# Fitting a helical minibinder to TsaE

This site on TsaE, a tRNA threonylcarbamoyladenosine biosynthesis protein from Gammaproteobacteria, mixes aromatic rings and methionines with acidic side chains and exposed backbone. A binder has to cover the greasy parts without stripping water from polar groups that then find no partner.

Target sequence: MIIKDEQAMLAAGKELVAQLSPGMLVFLEGDLGAGKTTLVRGILNAMGHTGSVKSPTYNLVEPYTIKGQAIFHFDLYRLMDAEELEYMGMRDYLNEQSICFVEWPDKGEGLLPSPDILIEIIINGNQRKLLISHPKKIENT

Starting minibinder, 63 residues: SEEEKEFLDRLYRILQAIYMRVRQLYFEAKGKDPELVELYKEQMIELSRAKMAAFRARLALDQ

Predicted complex (target, then binder):
């Protein structure tokens, strides 16, 4: 999927809402400035969130309640070691009726389970390429 | 009530701020004081559980 600009990235987020169900884990991979947080903003706005959406780079996790749905947005860029995932209770968040978005999932390699949805954002000049896959379905096939 | 929602939101933010402070102390103690490392690790775990409890209580008020 080719993304021309920020508005197209927000619209791609809106389209993804139909694939989300309670308890899903979504990984967002891509370099700095690829648009990971913009995509999450598009998703959360389409679900009914009316406030700002910023990456929780300093706080590691940001919670949302949208029409009774619990959502957690993680940014692991500043994770100092993967064991911190245990201390922050990441596993407890992943097994709830919650939807979790994880930016920089490689920082938690070894301690994060396979995601339900993997989103890769590849920078290609002024455009982005979205690659969306479902690793759990592939693994179980 | 709105007052209960605001209290629980504030409680979550306070617990998160304390978590981040303990996290700083944890990393400052690493390689220096293994007893403090374990203490701060346990505090981070308990603070994370308390944050989640506050959030779940807040979520319940939306239902």
């Amino acid at each position: 999927m080719i993304i021309k600009d920020e508005q197209a990235m927000l619209a791609a987020g809106k389209e993804l809402v139909a694939q989300l169900s309670p308890g899903m884990l979504v990984f967002l991979e891509g370099d700095l400035g690829a648009g990971k947080t913009t995509l999450v903003r598009g998703i959360l706005n389409a679900m009914g969130h009316t406030g700002s959406v910023k990456s929780p780079t300093y706080n590691l996790v940001e919670p949302y309640t949208i029409k009774g749905q619990a959502i957690f947005h993680f940014d692991l860029y500043r994770l100092m070691d993967a064991e911190e995932l245990e201390y922050m209770g990441m596993r407890d968040y992943l097994n709830e009726q919650s939807i979790c978005f994880v930016e920089w999932p490689d920082k938690g390699e070894g301690l994060l389970p396979s995601p339900d949805i993997l989103i890769e954002i590849i920078i290609n000049g002024n455009q982005r390429k979205l690659l969306i896959s479902h690793p759990k379905k592939i693994e179980n096939t | 009530s709105e007052e209960e929602k605001e209290f629980l939101d504030r409680l979550y933010r306070i617990l998160q701020a304390i978590y981040m402070r303990v996290r700083q102390l944890y990393f400052e103690a690493k390689g220096k004081d293994p007893e403090l490392v374990e203490l701060y690790k346990e505090q981070m775990i308990e603070l994370s559980r308390a944050k989640m409890a506050a959030f779940r209580a807040r979520l319940a008020l939306d239902q």

Nobody has measured binding here, so all structures and outcomes are computed predictions. Each round mutates the best design so far and is compared with it. I label target residues as such; all others belong to the binder.

## Round 1: Y26K and M44S

Introduced into this binder, Y26K and M44S are a predicted setback for binding. Y26 on helix 1 and M44 on helix 2 both rest against target Y87, and their replacements hardly reach it. K41 gains a hydrogen bond to that tyrosine and a salt bridge to target E83, but these apparently cannot replace the lost packing. The starting design stays.

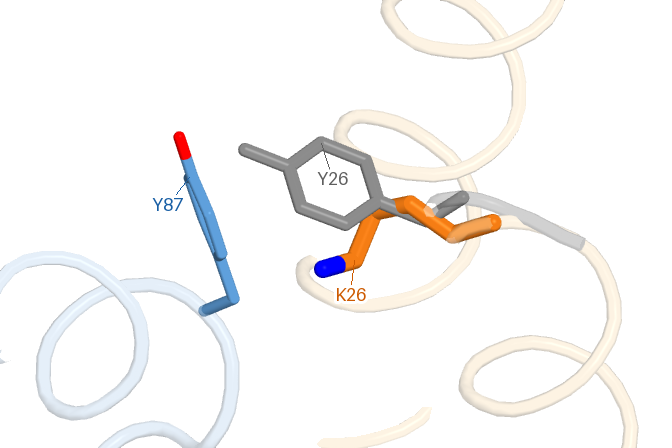
Y26K beside target Y87, with the old side chain gray, the new one orange and the target blue. Here and below, any dashes link polar atoms that lie close in one sampled model; a bond that most other predictions lack is treated as absent in the text.

## Round 2: L59F

The model suggests that L59F enhances recognition of the target. On helix 2, L59 lies against target T65, G68 and A70. Phenylalanine keeps those contacts and adds target Q69, probably because its broad ring covers more of this strand-and-loop surface. L59F is carried forward.

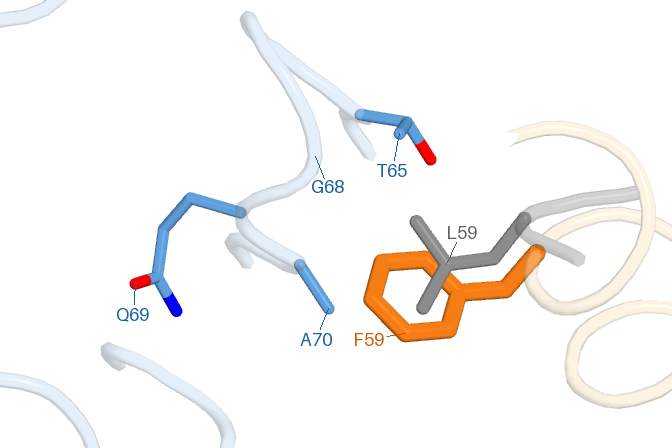
L59F with target T65, G68, Q69 and A70.

## Round 3: S48N

Set against the best design so far, the S48N variant is predicted to bind far more weakly. S48 on helix 2 hydrogen-bonds to the backbone of target Y87 and sits against target M88. Asparagine bonds to the backbone of target M88 instead, while Q16 and M20 lose packing on target N59 and Y58, respectively. My reading is that the larger side chain fits poorly and disturbs the neighbouring helix. Serine stays.

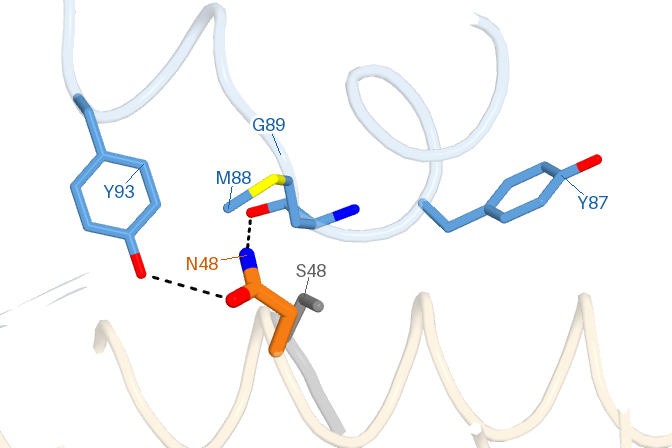
S48N with target Y87, M88, G89 and Y93.

## Round 4: F55K

F55K severely compromises the predicted affinity. The helix 2 phenylalanine spans a hydrophobic patch made of target P63, A70 and F72, whereas lysine keeps only the last of these. F59 also loses target G68, and M20 loses target Y58. A flexible, charged chain is probably poor cover for this patch, and the mutation is dropped.

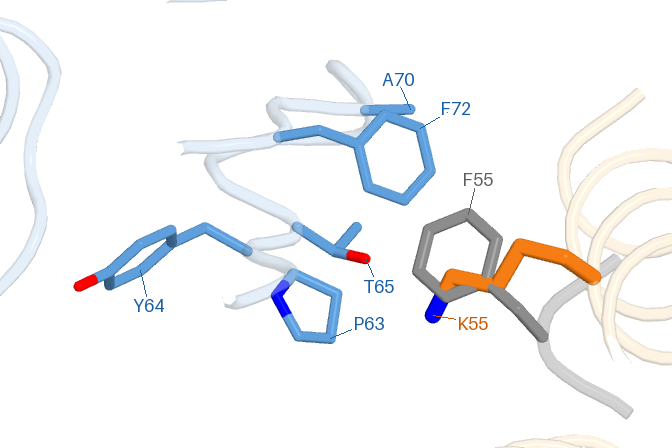
F55K with target P63, Y64, T65, A70 and F72.

## Round 5: M52L and F59I

Together, M52L and F59I set predicted binding back. On helix 2, L52 retains methionine's contacts with target D92 and Y93 and adds target F72. I59 keeps only target A70 from the ring's footprint, and D62 comes off target T65. That shrinkage is the likelier cause, though the pairing prevents a firm assignment. Neither is kept.

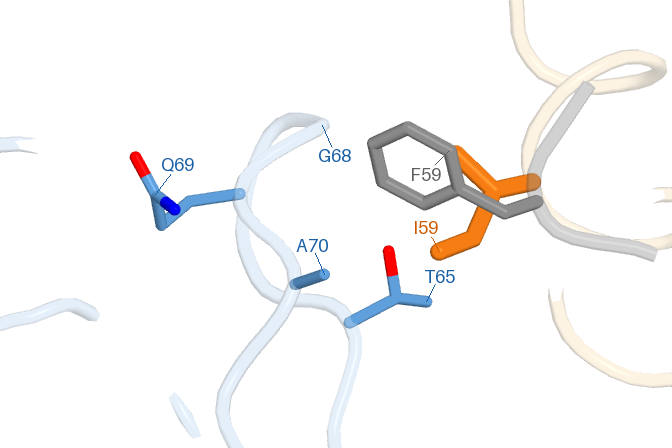
F59I with target T65, G68, Q69 and A70.

## Round 6: K30L and F55Y

The model suggests that K30L with F55Y hinders recognition. In the binder's loop, leucine gives up the salt bridge from K30 to target D81. Y55 preserves the ring's packing and adds hydrogen bonds to target T65 and the backbone of target Y64. The cost could lie in the missing charge pair or in desolvating the new hydroxyl. Both are dropped.

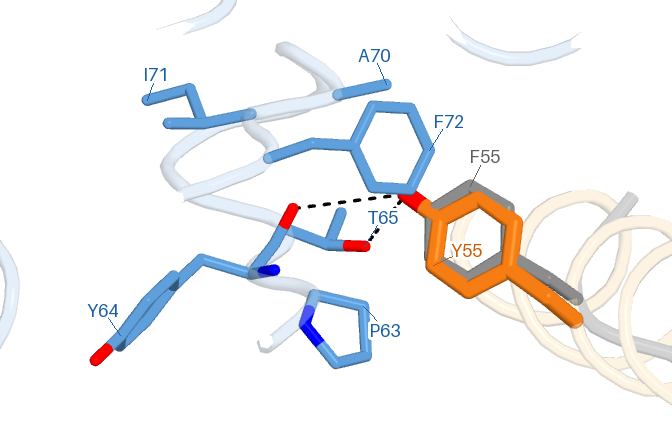
F55Y with target P63, Y64, T65, A70, I71 and F72.

## Round 7: Y26I and F59Q

The variant with Y26I and F59Q is a weaker predicted binder than the best design so far. I26 contacts target M80 in place of target Y87, while Q59 only grazes the surface that phenylalanine covered. New polar contacts, from Y19 to target E84 and K41 to target E83, seem insufficient to offset removing both rings. The pair is discarded.

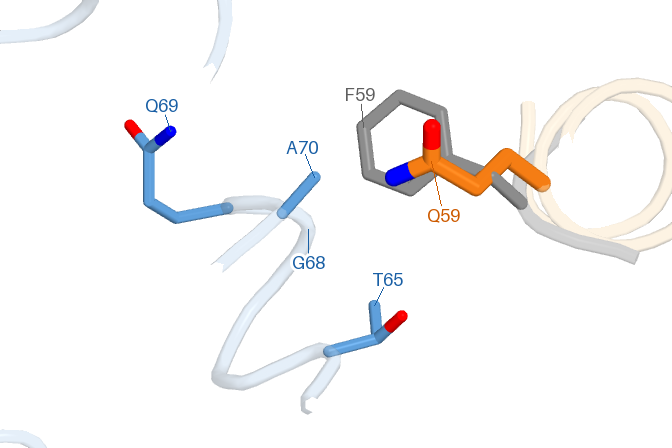
F59Q with target T65, G68, Q69 and A70.

## Round 8: K41Y

Introduced into the binder, K41Y gives a much lower predicted affinity. Either side chain at this helix 2 position leans on target Y87, and the only contact lost is a salt bridge elsewhere, between R13 and target E62. Removing a positive charge near an acidic surface may matter, but the contacts do not really explain so large a drop. Lysine stays.

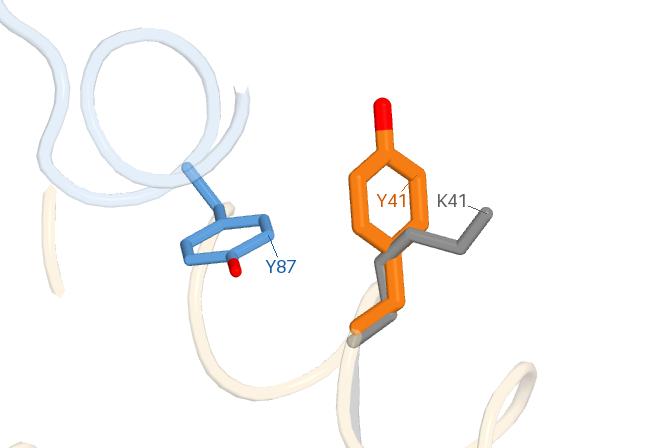
K41Y beside target Y87.

## Round 9: Y26I and K41D

Y26I with K41D is a large predicted setback. I26 again trades target Y87 for target M80, while D41 touches that tyrosine and hydrogen-bonds to it. Aspartate may be repelled by target E83 and E84, which would fit both replacements of K41 removing a useful charge, but its effect is not isolated. Neither mutation goes forward.

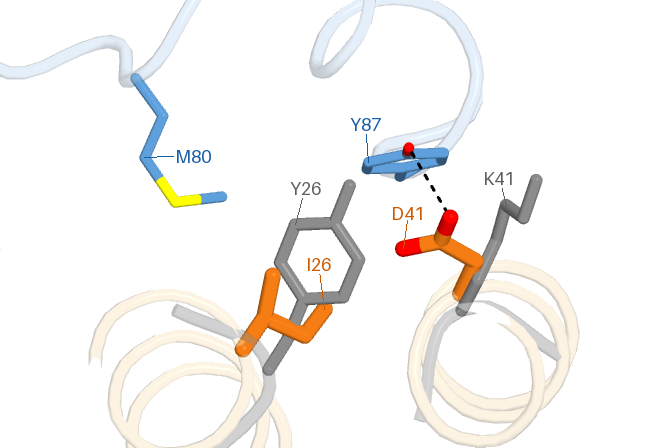
K41D and Y26I with target M80 and Y87.

## Round 10: F27E and S48G

According to the model, F27E with S48G hinders recognition. On helix 1, E27 still meets target M80 but loses the ring's contact with target E84, and it brings negative charge to an acidic region. G48 has no hydroxyl to bond to the backbone of target Y87, and glycine also tends to destabilize helices. Either mutation could be responsible, and both are dropped.

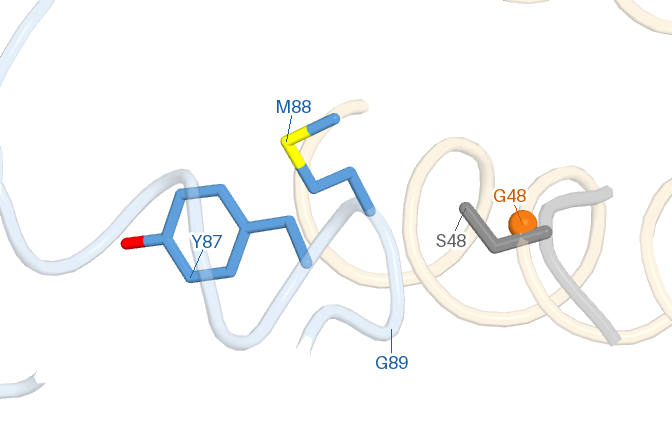
S48G with target Y87, M88 and G89.

## Round 11: S48E and F55W

Against the best design so far, the variant with S48E and F55W is computed to bind far more weakly. E48 exchanges serine's backbone hydrogen bond for one to target Y93. W55 covers the same target residues as phenylalanine, but F59 loses target Q69. Q16 loses its packing on target N59, as it does with S48N, so I suspect crowding at position 48, although tryptophan may contribute. Neither is retained.

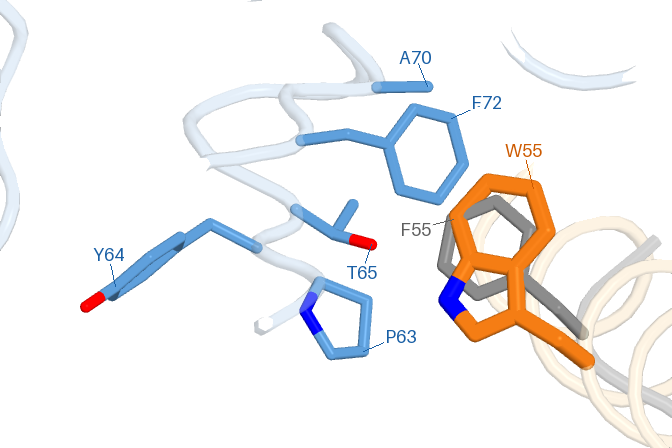
F55W with target P63, Y64, T65, A70 and F72.

## Round 12: Y19F and F27L

Y19F and F27L together improve the predicted affinity. Both sit on helix 1, where F19 still lies against target M88 and L27 against target M80. Position 27 and R23 stop packing against target E84, though the arginine keeps its salt bridge.

No added contact explains the gain. Removing a hydroxyl may make position 19 cheaper to bury, or leucine may fit better beside the methionine. The credit cannot be divided, and both are carried forward.

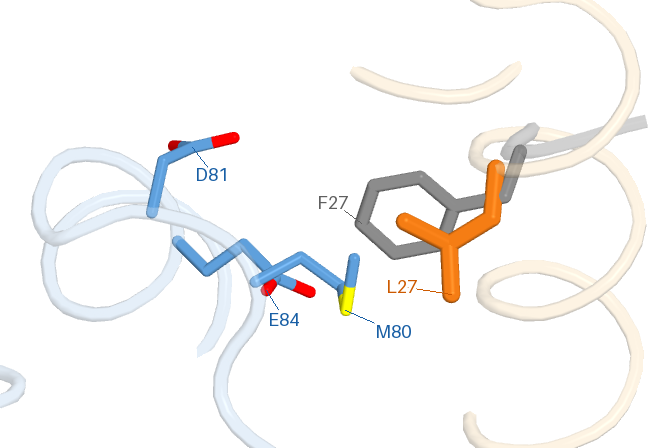
F27L with target M80, D81 and E84.

## Round 13: Q16S

In this binder, Q16S is predicted to be a neutral change. Q16 on helix 1 touches target N59 and hydrogen-bonds to its backbone, while the shorter serine scarcely reaches it. Meanwhile, M20 takes over from R23 against target L60. The hydrogen bond may be worth little more than the bonds to water it replaces. Glutamine stays.

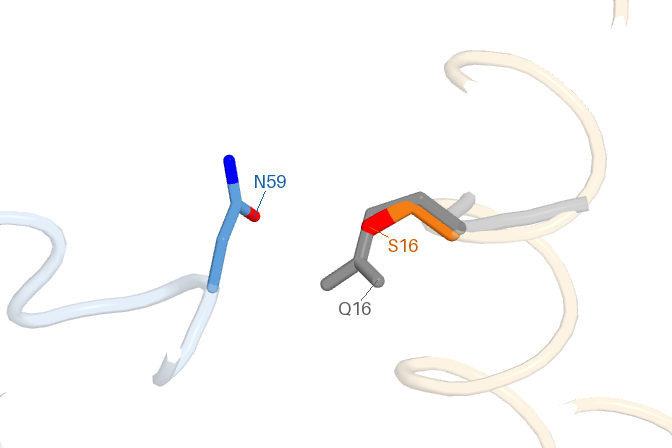
Q16S beside target N59.

## Round 14: Y26E and M52H

The model suggests that Y26E with M52H greatly hinders recognition. E26 leaves target Y87 and finds no lasting partner. H52 remains against target D92 and Y93, adding a hydrogen bond to the aspartate's backbone, and S48 shifts a backbone bond from target Y87 to target G89. Lost aromatic packing, added negative charge and greater polarity at position 52 are all plausible costs. The pair is dropped.

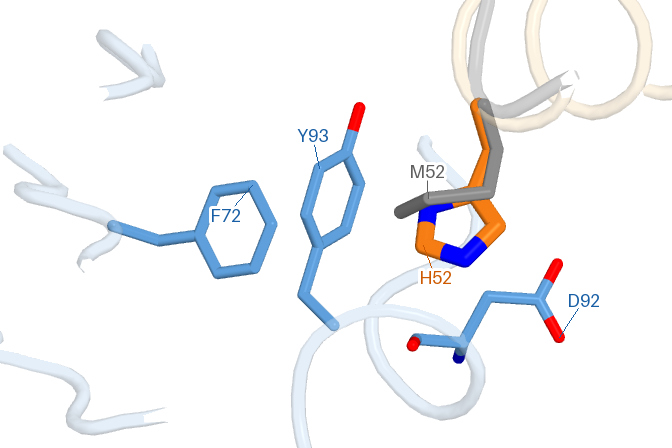
M52H with target F72, D92 and Y93.

## Round 15: E4M

The E4M variant is predicted to bind about as well as the best design so far. Position 4 lies early in helix 1, where neither side chain makes a persistent contact with TsaE, which probably explains the indifference. E4 stays.

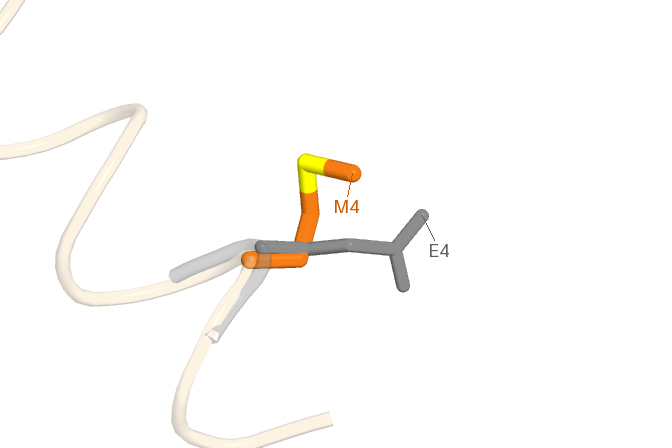
E4M, with no target residue close enough to draw.

## Round 16: E38D and K51M

With E38D and K51M, predicted affinity is conserved. Both are on helix 2: position 38 holds no stable contact either way, and position 51 only brushes target Y93 before and after. Q16 moves its backbone hydrogen bond from target N59 to target V61, and S48 loses one to target M88, apparently at little net cost. Neither mutation is adopted.

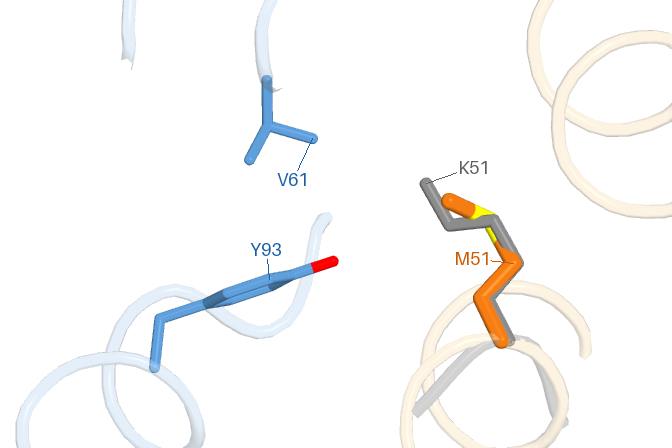
K51M with target V61 and Y93.

## Round 17: F59W

F59W is a neutral change for predicted binding. Tryptophan still covers target T65 and A70, reaches target Q97 and hydrogen-bonds to the backbone of target G68, but gives up packing on target G68 and Q69. The gains and losses seem to cancel, so phenylalanine stays.

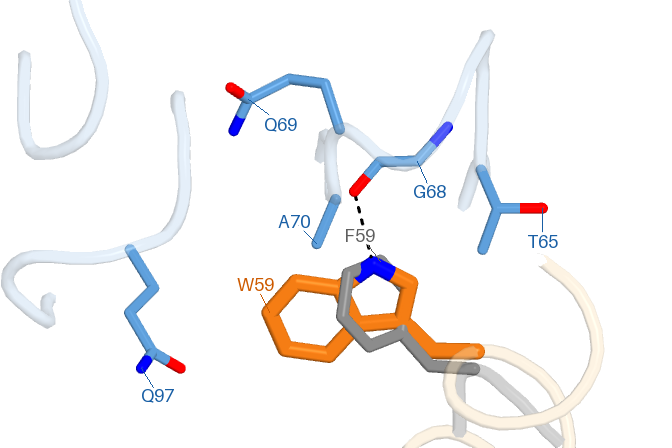
F59W with target T65, G68, Q69, A70 and Q97.

## Round 18: E3A and V22A

The model suggests that E3A with V22A leaves recognition essentially unaffected. Neither helix 1 position engages TsaE consistently, before or after, and alanine suits a helix. S48 loses its bond to the backbone of target Y87, which suggests that this particular bond is dispensable. The pair is not carried forward.

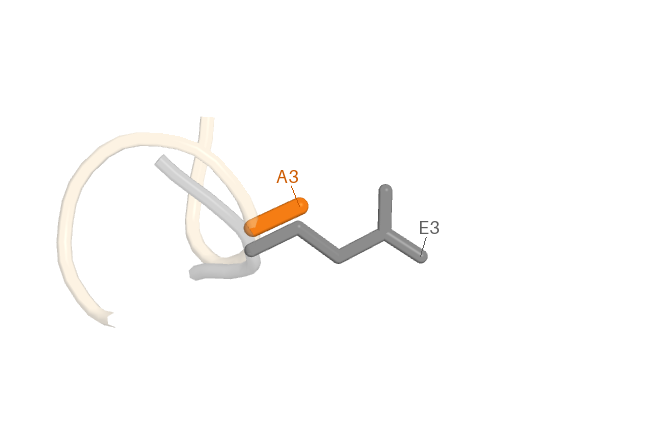
E3A, with no target residue close enough to draw.

## The resulting design: Y19F, F27L and L59F

The overall best is the round 12 design. It is predicted to bind far better than the start, and its interface is modelled with confidence.

Final sequence: SEEEKEFLDRLYRILQAIFMRVRQLYLEAKGKDPELVELYKEQMIELSRAKMAAFRARFALDQ

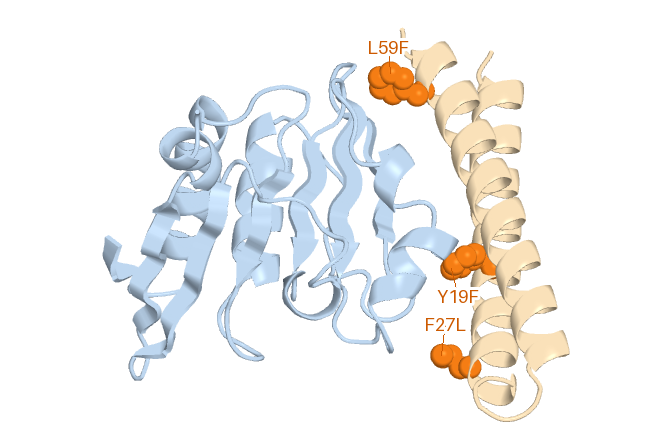
The whole final complex, with the target pale blue, the binder pale orange and the Y19F, F27L and L59F side chains as orange spheres.

## What TsaE wants from a binder

The predictions favor aromatic cover from helix 2. F55 suits the patch of target P63, A70 and F72, where lysine is very costly; tyrosine and tryptophan appear only in losing pairs. Near target T65 and A70, position 59 does better with phenylalanine than leucine, and tryptophan does about as well as phenylalanine.

Around target Y87, they favor keeping Y26, K41 and M44, alongside the untested I45. Every variant that replaces Y26 or K41 fares worse, though only K41Y is tested alone. Nonpolar F19 and L27 meet target M88 and M80, respectively, and M52 lies against target D92 and Y93. Position 48 appears to need serine's small size more than any one hydrogen bond, although glycine, tried in a losing pair, offers no evident advantage.

The favored design also answers the target's acids with positive charge: R13 pairs with target E62, R23 with target E84 and K30 with target D81. The mutations tried at positions 3, 4, 16, 22, 38 and 51 make little predicted difference. The predictions argue against enlarging position 48, adding acidic side chains at the interface (always tested in pairs), and trading ring packing for extra polar contacts.